Side chains at the interface between a minibinder and TlpA

The target is the thiol:disulfide interchange protein TlpA from Paracoccaceae, possibly a single domain of it.

Target sequence: MKLSRRHTLLGLAASMASPAFADKGAVGTPLPFAADLAQTVENGPSALALKIKDEDKQPVDIANWLGSWTLLSFWAPWCKQCRNEMPSIARMNRQLDHKRVRLLPLAFDWRGPYFVRKFLDEINVTDLPVYMGDGENLDATLGLSRLPTTAILDPEGVLRFTIAGEAIWDDEKTLTWLNSLEI

The starting binder, a 90-residue minibinder: QLSSELSFKDLFKIEREIIDRVKPVIAATKSPKKAYKAQNRIYKEVFASYGYEVVSADYYDLDDYDDDDYDDDEDFDFDLEWFKEFLKEQ

Backbone model:
Amino acid sequence: MKLSRRHTLLGLAASMASPAFADKGAVGTPLPFAADLAQTVENGPSALALKIKDEDKQPVDIANWLGSWTLLSFWAPWCKQCRNEMPSIARMNRQLDHKRVRLLPLAFDWRGPYFVRKFLDEINVTDLPVYMGDGENLDATLGLSRLPTTAILDPEGVLRFTIAGEAIWDDEKTLTWLNSLEI
Amino acid sequence: QLSSELSFKDLFKIEREIIDRVKPVIAATKSPKKAYKAQNRIYKEVFASYGYEVVSADYYDLDDYDDDDYDDDEDFDFDLEWFKEFLKEQ
Repeated sequence: MKLSRRHTLLGLAASMASPAFADKGAVGTPLPFAADLAQTVENGPSALALKIKDEDKQPVDIANWLGSWTLLSFWAPWCKQCRNEMPSIARMNRQLDHKRVRLLPLAFDWRGPYFVRKFLDEINVTDLPVYMGDGENLDATLGLSRLPTTAILDPEGVLRFTIAGEAIWDDEKTLTWLNSLEI
Repeated sequence: QLSSELSFKDLFKIEREIIDRVKPVIAATKSPKKAYKAQNRIYKEVFASYGYEVVSADYYDLDDYDDDDYDDDEDFDFDLEWFKEFLKEQ
């Protein structure tokens, strides 16, 4: 049983130090709330160099989000953990005060925005915009390298929080925290 | 340690490799169904070469379809011409 020896060695010692139950979000393991996963970033980089394209492949300037907090949600249709959290992200977004906190979902799929839109339609998440990111540019700009990750940018576009890994976003604790962010 | 999540460093390399392999195949293909099947096979192969198993979100699971020369794409919703134009920009 060759895989079980590797799994036993791998999972028991290291994963106990992890903040999340990282067993691929297996059935029966509750997802953590985003507010409980959030890590404060000291002296975070600016996101102003981030390259974004909209669903029509047109460049979009992240400066359009300045003046409010930005939830920059990095995801991909092929990413299982991303798919697990997208419905709660959509439910959260319906409950945000968009004058204060705005969602920017940034997708990474080599097949482009057409496939991203089809995927969202298939999972009945039809009220999220499609924006496409560039993985090399994202890493170079924010130093973030994992999916899913949410970067929370202040009103000047500076990285203040990261949430790495899949989470529940529409729980009361997370919504209270997000609605408490001051401009 | 293989328990690590997929990193953007690997993702960038994976996506570049997929694009480079898919471009010539898609450019030569006239059947939307064959084009979709080819790109699906390629991206799964590339992810696997980095040790990742893709949990497909693909709407069209084509494992059940015949791979033949028929020009019958009646149920198949894949805009091949759009995809060819998109890939030119990559």

The site on TlpA is built mostly from loops and helices. It offers aromatic side chains such as Trp78, Phe108 and Trp110, charged ones such as Arg83, Arg111 and Asp139, and a loop running from Leu144 to Pro148. All structures and binding effects here come from prediction, not measurement. Each step makes one or two substitutions in the template, the best design so far, and is judged against it.

Let's talk about V22E, in the binder's first helix. It is predicted to hurt binding. Neither the starting design nor this variant can be placed reliably on the target, so no contact explains the cost of trading a small nonpolar side chain for a charged one. Val22 stays.

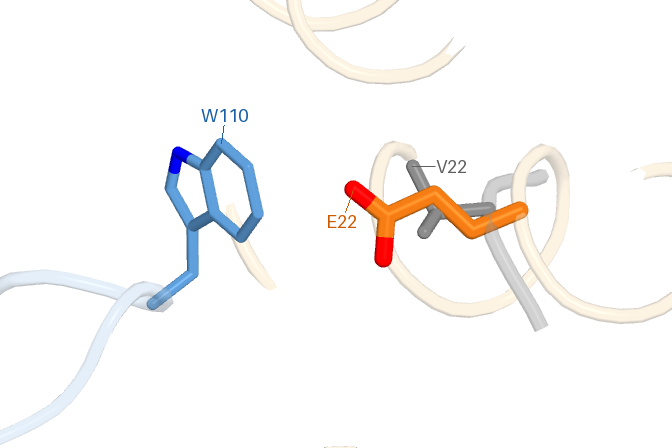
V22E near target Trp110, with the old binder laid onto the new pose, the old side chain in gray, the new one in orange and the target in blue. In every panel, a dashed line is a polar contact in that particular model; some don't hold up in repeat predictions, and the text doesn't count them.

After Q39Y, in the second helix, the binder is predicted to bind more loosely. A flexible amide gives way to a bulky ring, but the docking remains too uncertain to say what either touches. The template is unchanged.

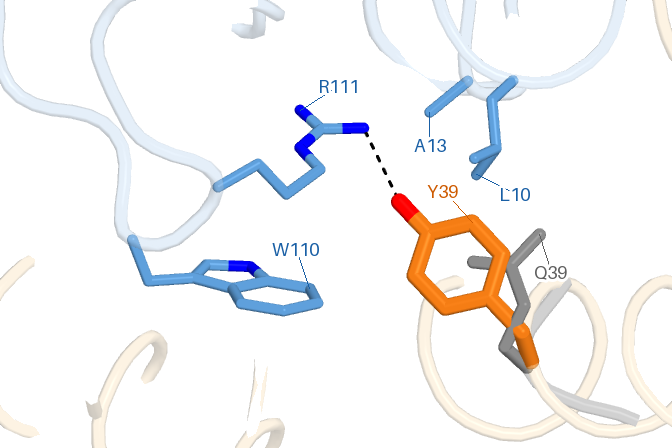
Q39Y with target Leu10, Ala13, Trp110 and Arg111, the old binder laid onto the new pose.

Following D58G, in a binder loop, the complex shows improved predicted binding. The binder now has a credible placement, in which Gly58 grazes target Pro77, Arg83, Phe115 and Phe119. Glycine has no side chain and allows unusual backbone angles, which may let the loop settle against this surface. This variant becomes the template.

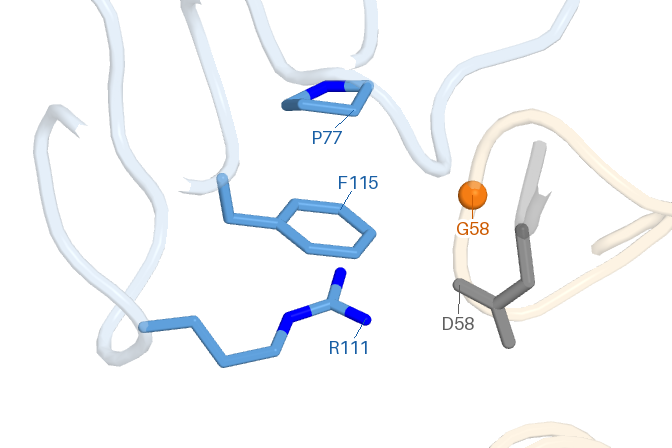
D58G with target Pro77, Arg111 and Phe115.

If you make I18L in this binder, predicted binding stays about where it was. Both side chains rest against target Trp110 from the first helix, so that ring seems to accept either nonpolar shape. The template keeps Ile18.

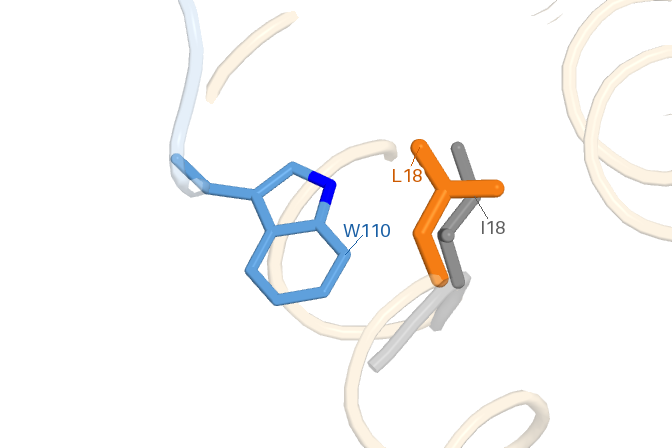
I18L beside target Trp110, the old binder superposed on the new pose.

Our calculations indicate that A57S disfavors complex formation. In the template, the backbone of loop residue Ala57 hydrogen-bonds to target Arg111; with serine, the binder's placement becomes uncertain. Serine could make the same backbone bond, so the contacts leave the loss unexplained. Ala57 is retained.

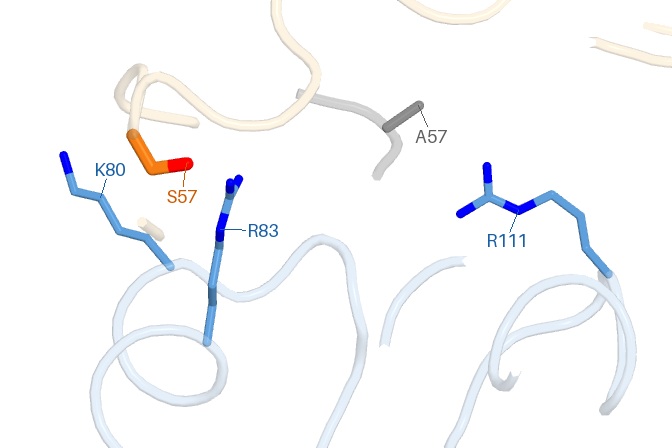
A57S with target Lys80, Arg83 and Arg111, the variant laid onto the earlier design's pose.

Let's talk about E15M with D79F. Together they are predicted to hurt binding badly. In the template, Glu15 of the first helix lies against target Trp110, and loop residue Asp79 brushes target Tyr114. With both acids replaced by nonpolar residues, no dependable docking remains. Either substitution could be responsible, and neither is kept.

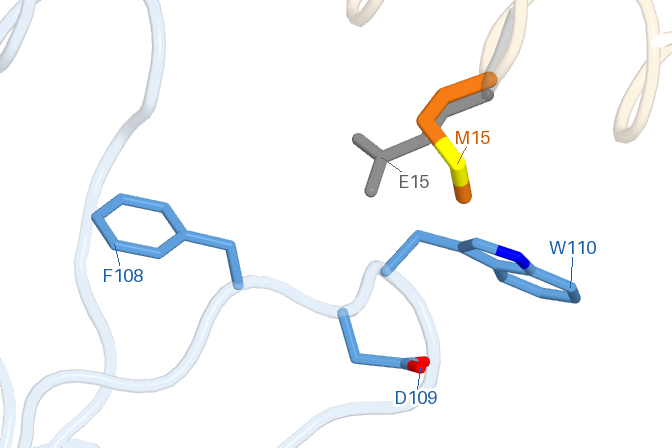
E15M with target Phe108, Asp109 and Trp110, the variant laid onto the earlier design's pose.

After L6I and F12P, the binder is expected to bind tighter. Binder residue 6, in the opening loop, still touches target Trp78, and residue 12, in the first helix, still touches target Glu136. Farther along, the backbone of binder Tyr59 gains a hydrogen bond to target Arg83. Proline often disturbs a helix, though less so near its beginning, as here. The credit cannot be divided, and both substitutions enter the template.

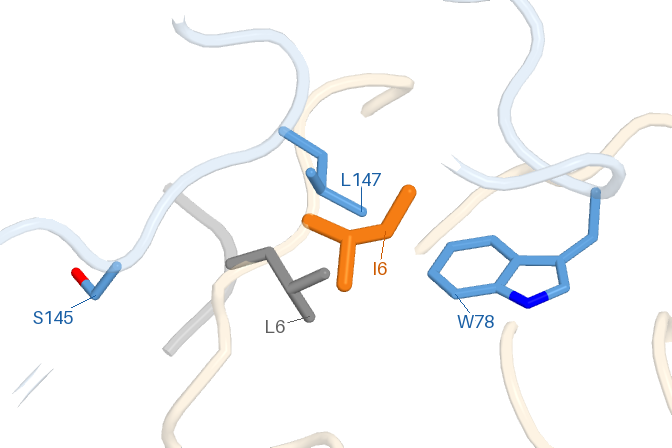
L6I with target Trp78, Ser145 and Leu147.

Following K9R and L87W, the modelled complex shows impaired binding. In the binder's first helix, Arg9 forms a salt bridge with target Asp139, which lysine only leaned on. In the third helix, Trp87 meets target Trp110 as leucine did. Around that target ring, binder Tyr43 gains a contact, but binder Phe83 loses one and Glu15 loses a hydrogen bond to the Trp110 backbone. The bond from binder Tyr59 to target Arg83 also goes. These losses may outweigh the salt bridge, and the pair is dropped.

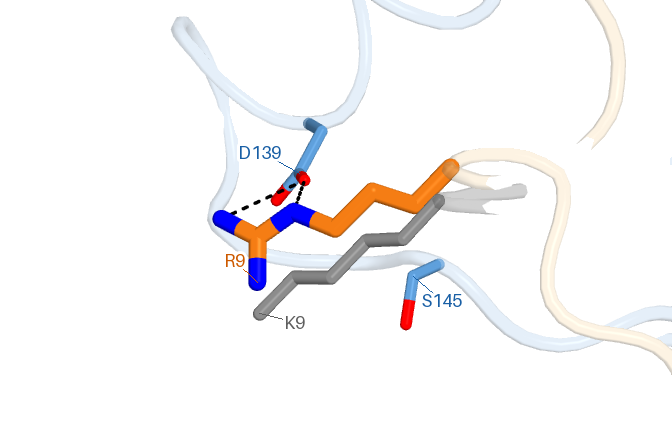
K9R with target Asp139 and Ser145.

If you make W82S, binding is expected to stay roughly level. Trp82, in the binder's third helix, only skims target Arg111, and serine makes no consistent contact. Even a large side chain apparently adds little when it hardly reaches the target. The template keeps Trp82.

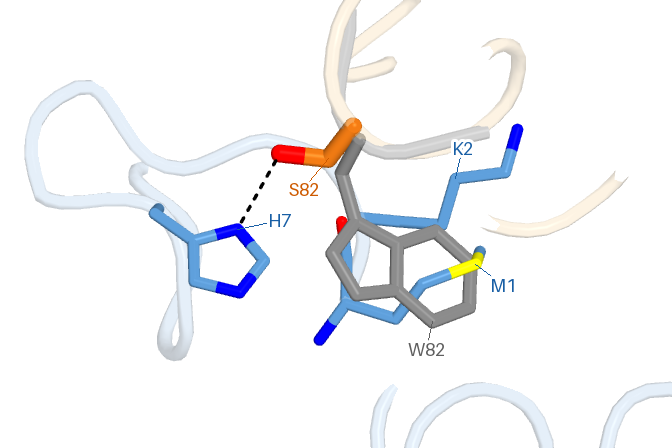
W82S with target Met1, Lys2 and His7, the old binder laid onto the new pose.

Our calculations indicate that Q39W with F86E disfavors the complex. Binder Gln39 hydrogen-bonds to target Arg111, whereas tryptophan lies against Arg111 and Phe115 without that bond. In the third helix, binder Phe86 covers target Trp110 and Arg111, whereas glutamate scarcely reaches Arg111 despite its opposite charge. The lost bond, the lost aromatic packing or both may be responsible. Neither substitution is kept.

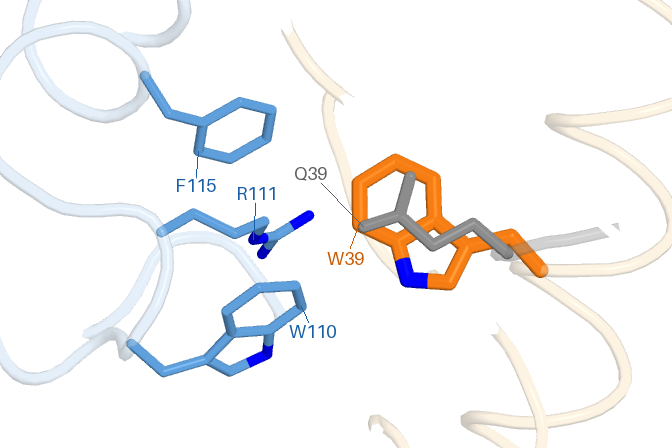
Q39W with target Trp110, Arg111 and Phe115.

Let's talk about K9N with Y43Q. The pair is predicted to help binding. Binder Asn9 hydrogen-bonds to target Asp139, where lysine made only a packing contact. In the second helix, Gln43 preserves tyrosine's contact with target Trp78 and its hydrogen bonds to Trp110 and Arg111, but no longer presses against Arg111.

Elsewhere, binder Val22 and Val55 gain packing against target Trp110 and Trp78, respectively, and the backbone of binder Ser56 bonds to target Arg83. Binder Glu15, Ala57 and Tyr59 lose hydrogen bonds. The smaller amides may allow a better overall fit, though neither is tested alone. Both join the template.

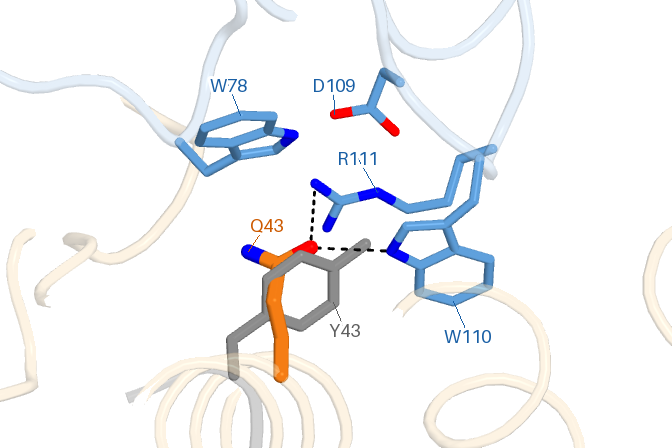
Y43Q with target Trp78, Asp109, Trp110 and Arg111.

After F8H, the binder is predicted to hold the target more loosely. Phe8, in the first helix, nestles among target Phe108, Gly135, Leu138, Ser145 and Leu147. Histidine keeps the backbone bond with Ser145 and adds a hydrogen bond to the backbone of target Leu144, but loses Phe108 and Gly135. Binder Glu5 also stops packing against target Arg146. This largely nonpolar patch seems to prefer the larger, greasier ring, and Phe8 stays.

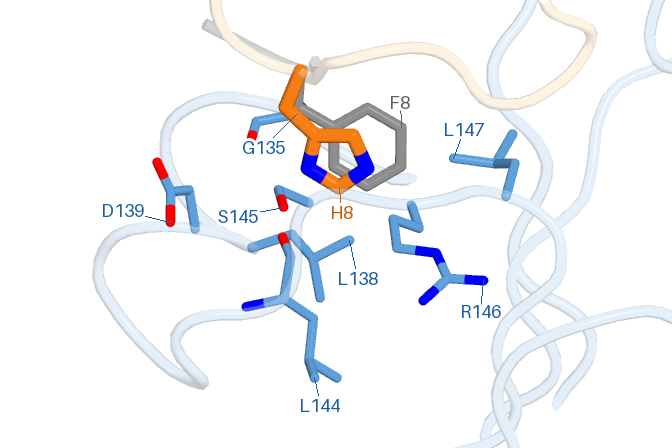
F8H with target Gly135, Leu138, Asp139 and Leu144 through Leu147.

Following F47N and V55A, the complex shows weaker predicted binding. Binder Phe47, in the second helix, and Val55, in a loop, both lie against target Trp78. Asn47 has no lasting contact; Ala55 keeps the backbone bond to Trp78 and still touches target Lys80 and Arg83, but loses its packing against the tryptophan.

The binder shifts, gaining a salt bridge from its Glu53 to target Lys80 and a contact from its Phe78 to target Phe115. Its Phe8 leaves target Gly135, and its Gln43 loses the bond to target Arg111. Uncovering Trp78 is a plausible cause of the decline, and the template stands.

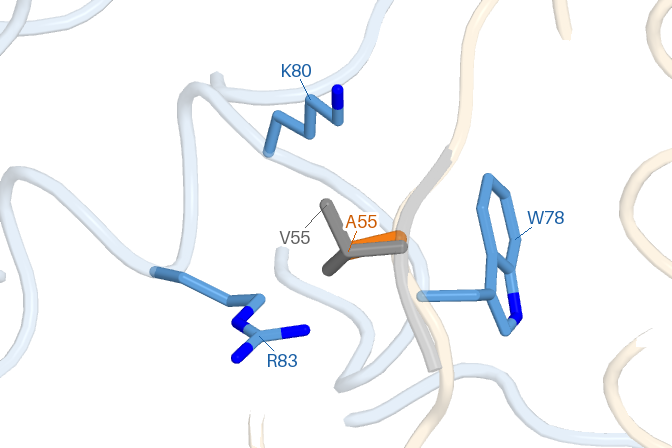
V55A with target Trp78, Lys80 and Arg83, the old binder superposed on the new pose.

If you make P12A and S56N, computed binding hardly moves. Neither proline nor alanine at binder position 12 holds a steady target contact in this setting. Binder loop residue 56 bonds to target Arg83 through its backbone, which serine and asparagine share, and that probably explains the tolerance. The pair is not carried forward.

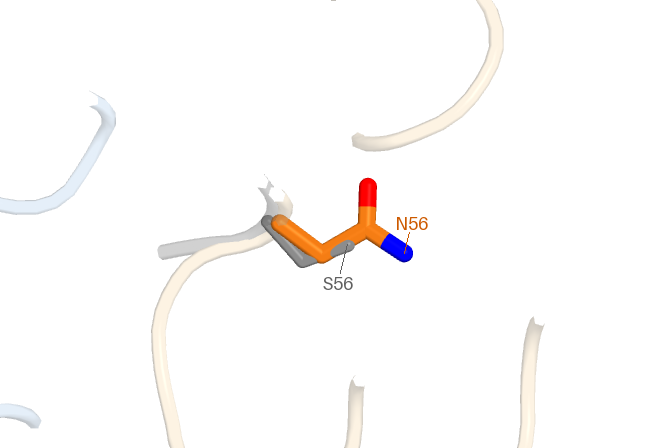
S56N, the old binder laid onto the new pose, with no target residue near enough to draw.

Our calculations indicate that F8D with Q43V strongly disfavors complex formation. The variant cannot be docked with confidence, so only the old contacts offer clues. Aspartate would put a charge where binder Phe8 meets target Phe108, Leu138 and Leu147, and valine's side chain cannot replace the hydrogen bonds from binder Gln43 to target Trp110 and Arg111. Either could be costly, and both are discarded.

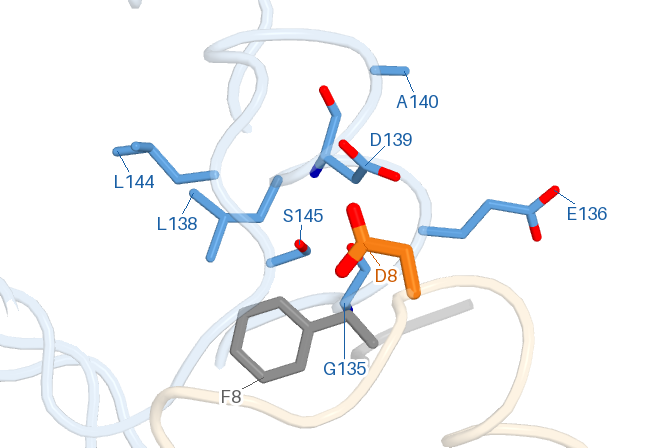
F8D with target residues including Gly135, Glu136, Leu138, Asp139 and Ser145, the variant laid onto the earlier design's pose.

Let's talk about V22F. It is predicted to help binding. Both valine and phenylalanine touch target Trp110, but the larger ring may cover it better, and a preference for nonpolar contact would also fit the poor showing of V22E. At the binder's amino terminus, the Gln1 backbone gains a hydrogen bond to target Gln81, and Leu2 reaches target Pro32 and Gly165. In exchange, binder Glu5 and Ala57 lose packing against target Arg146 and Pro77, respectively, and binder Gln43 loses its bond to target Arg111. Phe22 enters the template.

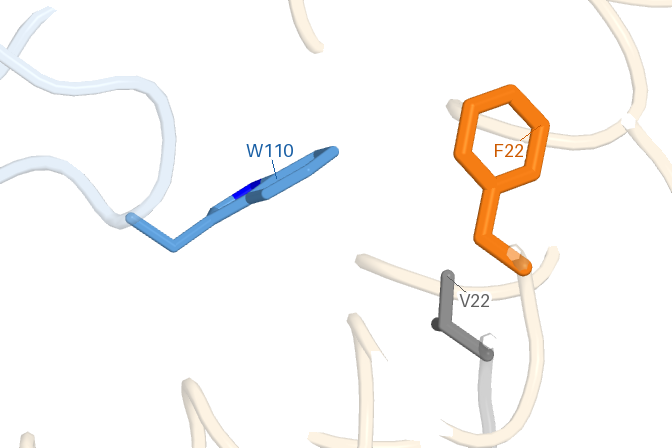
V22F beside target Trp110.

After Q39Y, now made in this later template, the binder is expected to bind far more loosely. Binder Gln39 touches target Trp110 and hydrogen-bonds to Arg111; tyrosine touches both but bonds to Trp110 instead. The binder shifts, bringing its Ser4 against target Gln81 and pairing the backbones of its Ile6 and Phe8 with target Leu147 and Ser145. The contacts just gained by Gln1 and Leu2 disappear. Every variant with an aromatic residue at position 39 fares worse, suggesting that a slim amide suits the space beside Arg111. Gln39 stays.

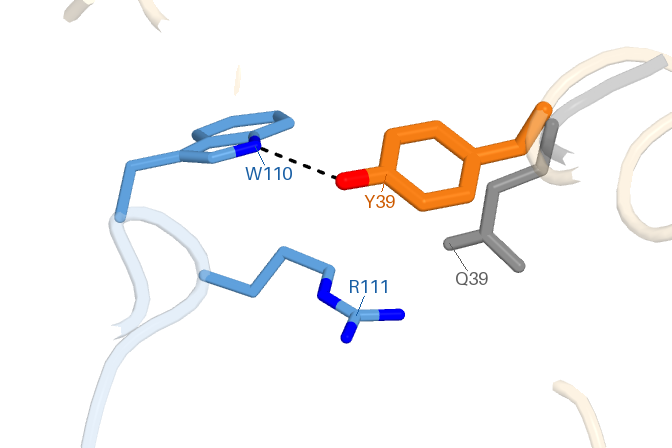
Q39Y with target Trp110 and Arg111.

The best design overall carries L6I, K9N, F12P, V22F, Y43Q and D58G. It is predicted to bind far better than the start, with a confidently modelled interface.

Its sequence: QLSSEISFNDLPKIEREIIDRFKPVIAATKSPKKAYKAQNRIQKEVFASYGYEVVSAGYYDLDDYDDDDYDDDEDFDFDLEWFKEFLKEQ

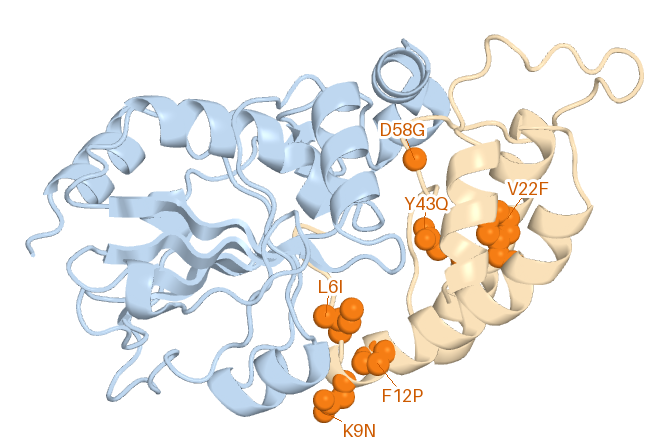
The whole final complex, with the target in pale blue, the binder in pale orange and side chains that differ from the start as orange spheres.

The predictions favor a binder that covers this target's nonpolar surfaces. Binder Phe8 fills the patch around target Phe108, Leu138 and Leu147. Binder Ile6, Leu11, Phe47, Val54 and Val55 gather around target Trp78, while binder Glu15, Ile18, Ile19, Phe22, Phe83 and Phe86 surround target Trp110. An aromatic ring is favored at binder position 22, and either isoleucine or leucine serves at 18.

For polar contacts, the predictions favor neutral amides: binder Asn9 at target Asp139, Gln39 at target Arg111 and Gln43 at target Trp110, although the evidence for positions 9 and 43 comes only from paired substitutions. They also favor small residues in the binder loop, with Ala57 and Gly58 offering their backbones to target Arg111 and Arg83.

By the same predictions, a binder should avoid polar or charged residues at position 8, an acid at 22 or 58, aromatic bulk at 39 and serine at 57. Paired substitutions also argue against stripping nonpolar cover from either target tryptophan, even when a new salt bridge appears elsewhere.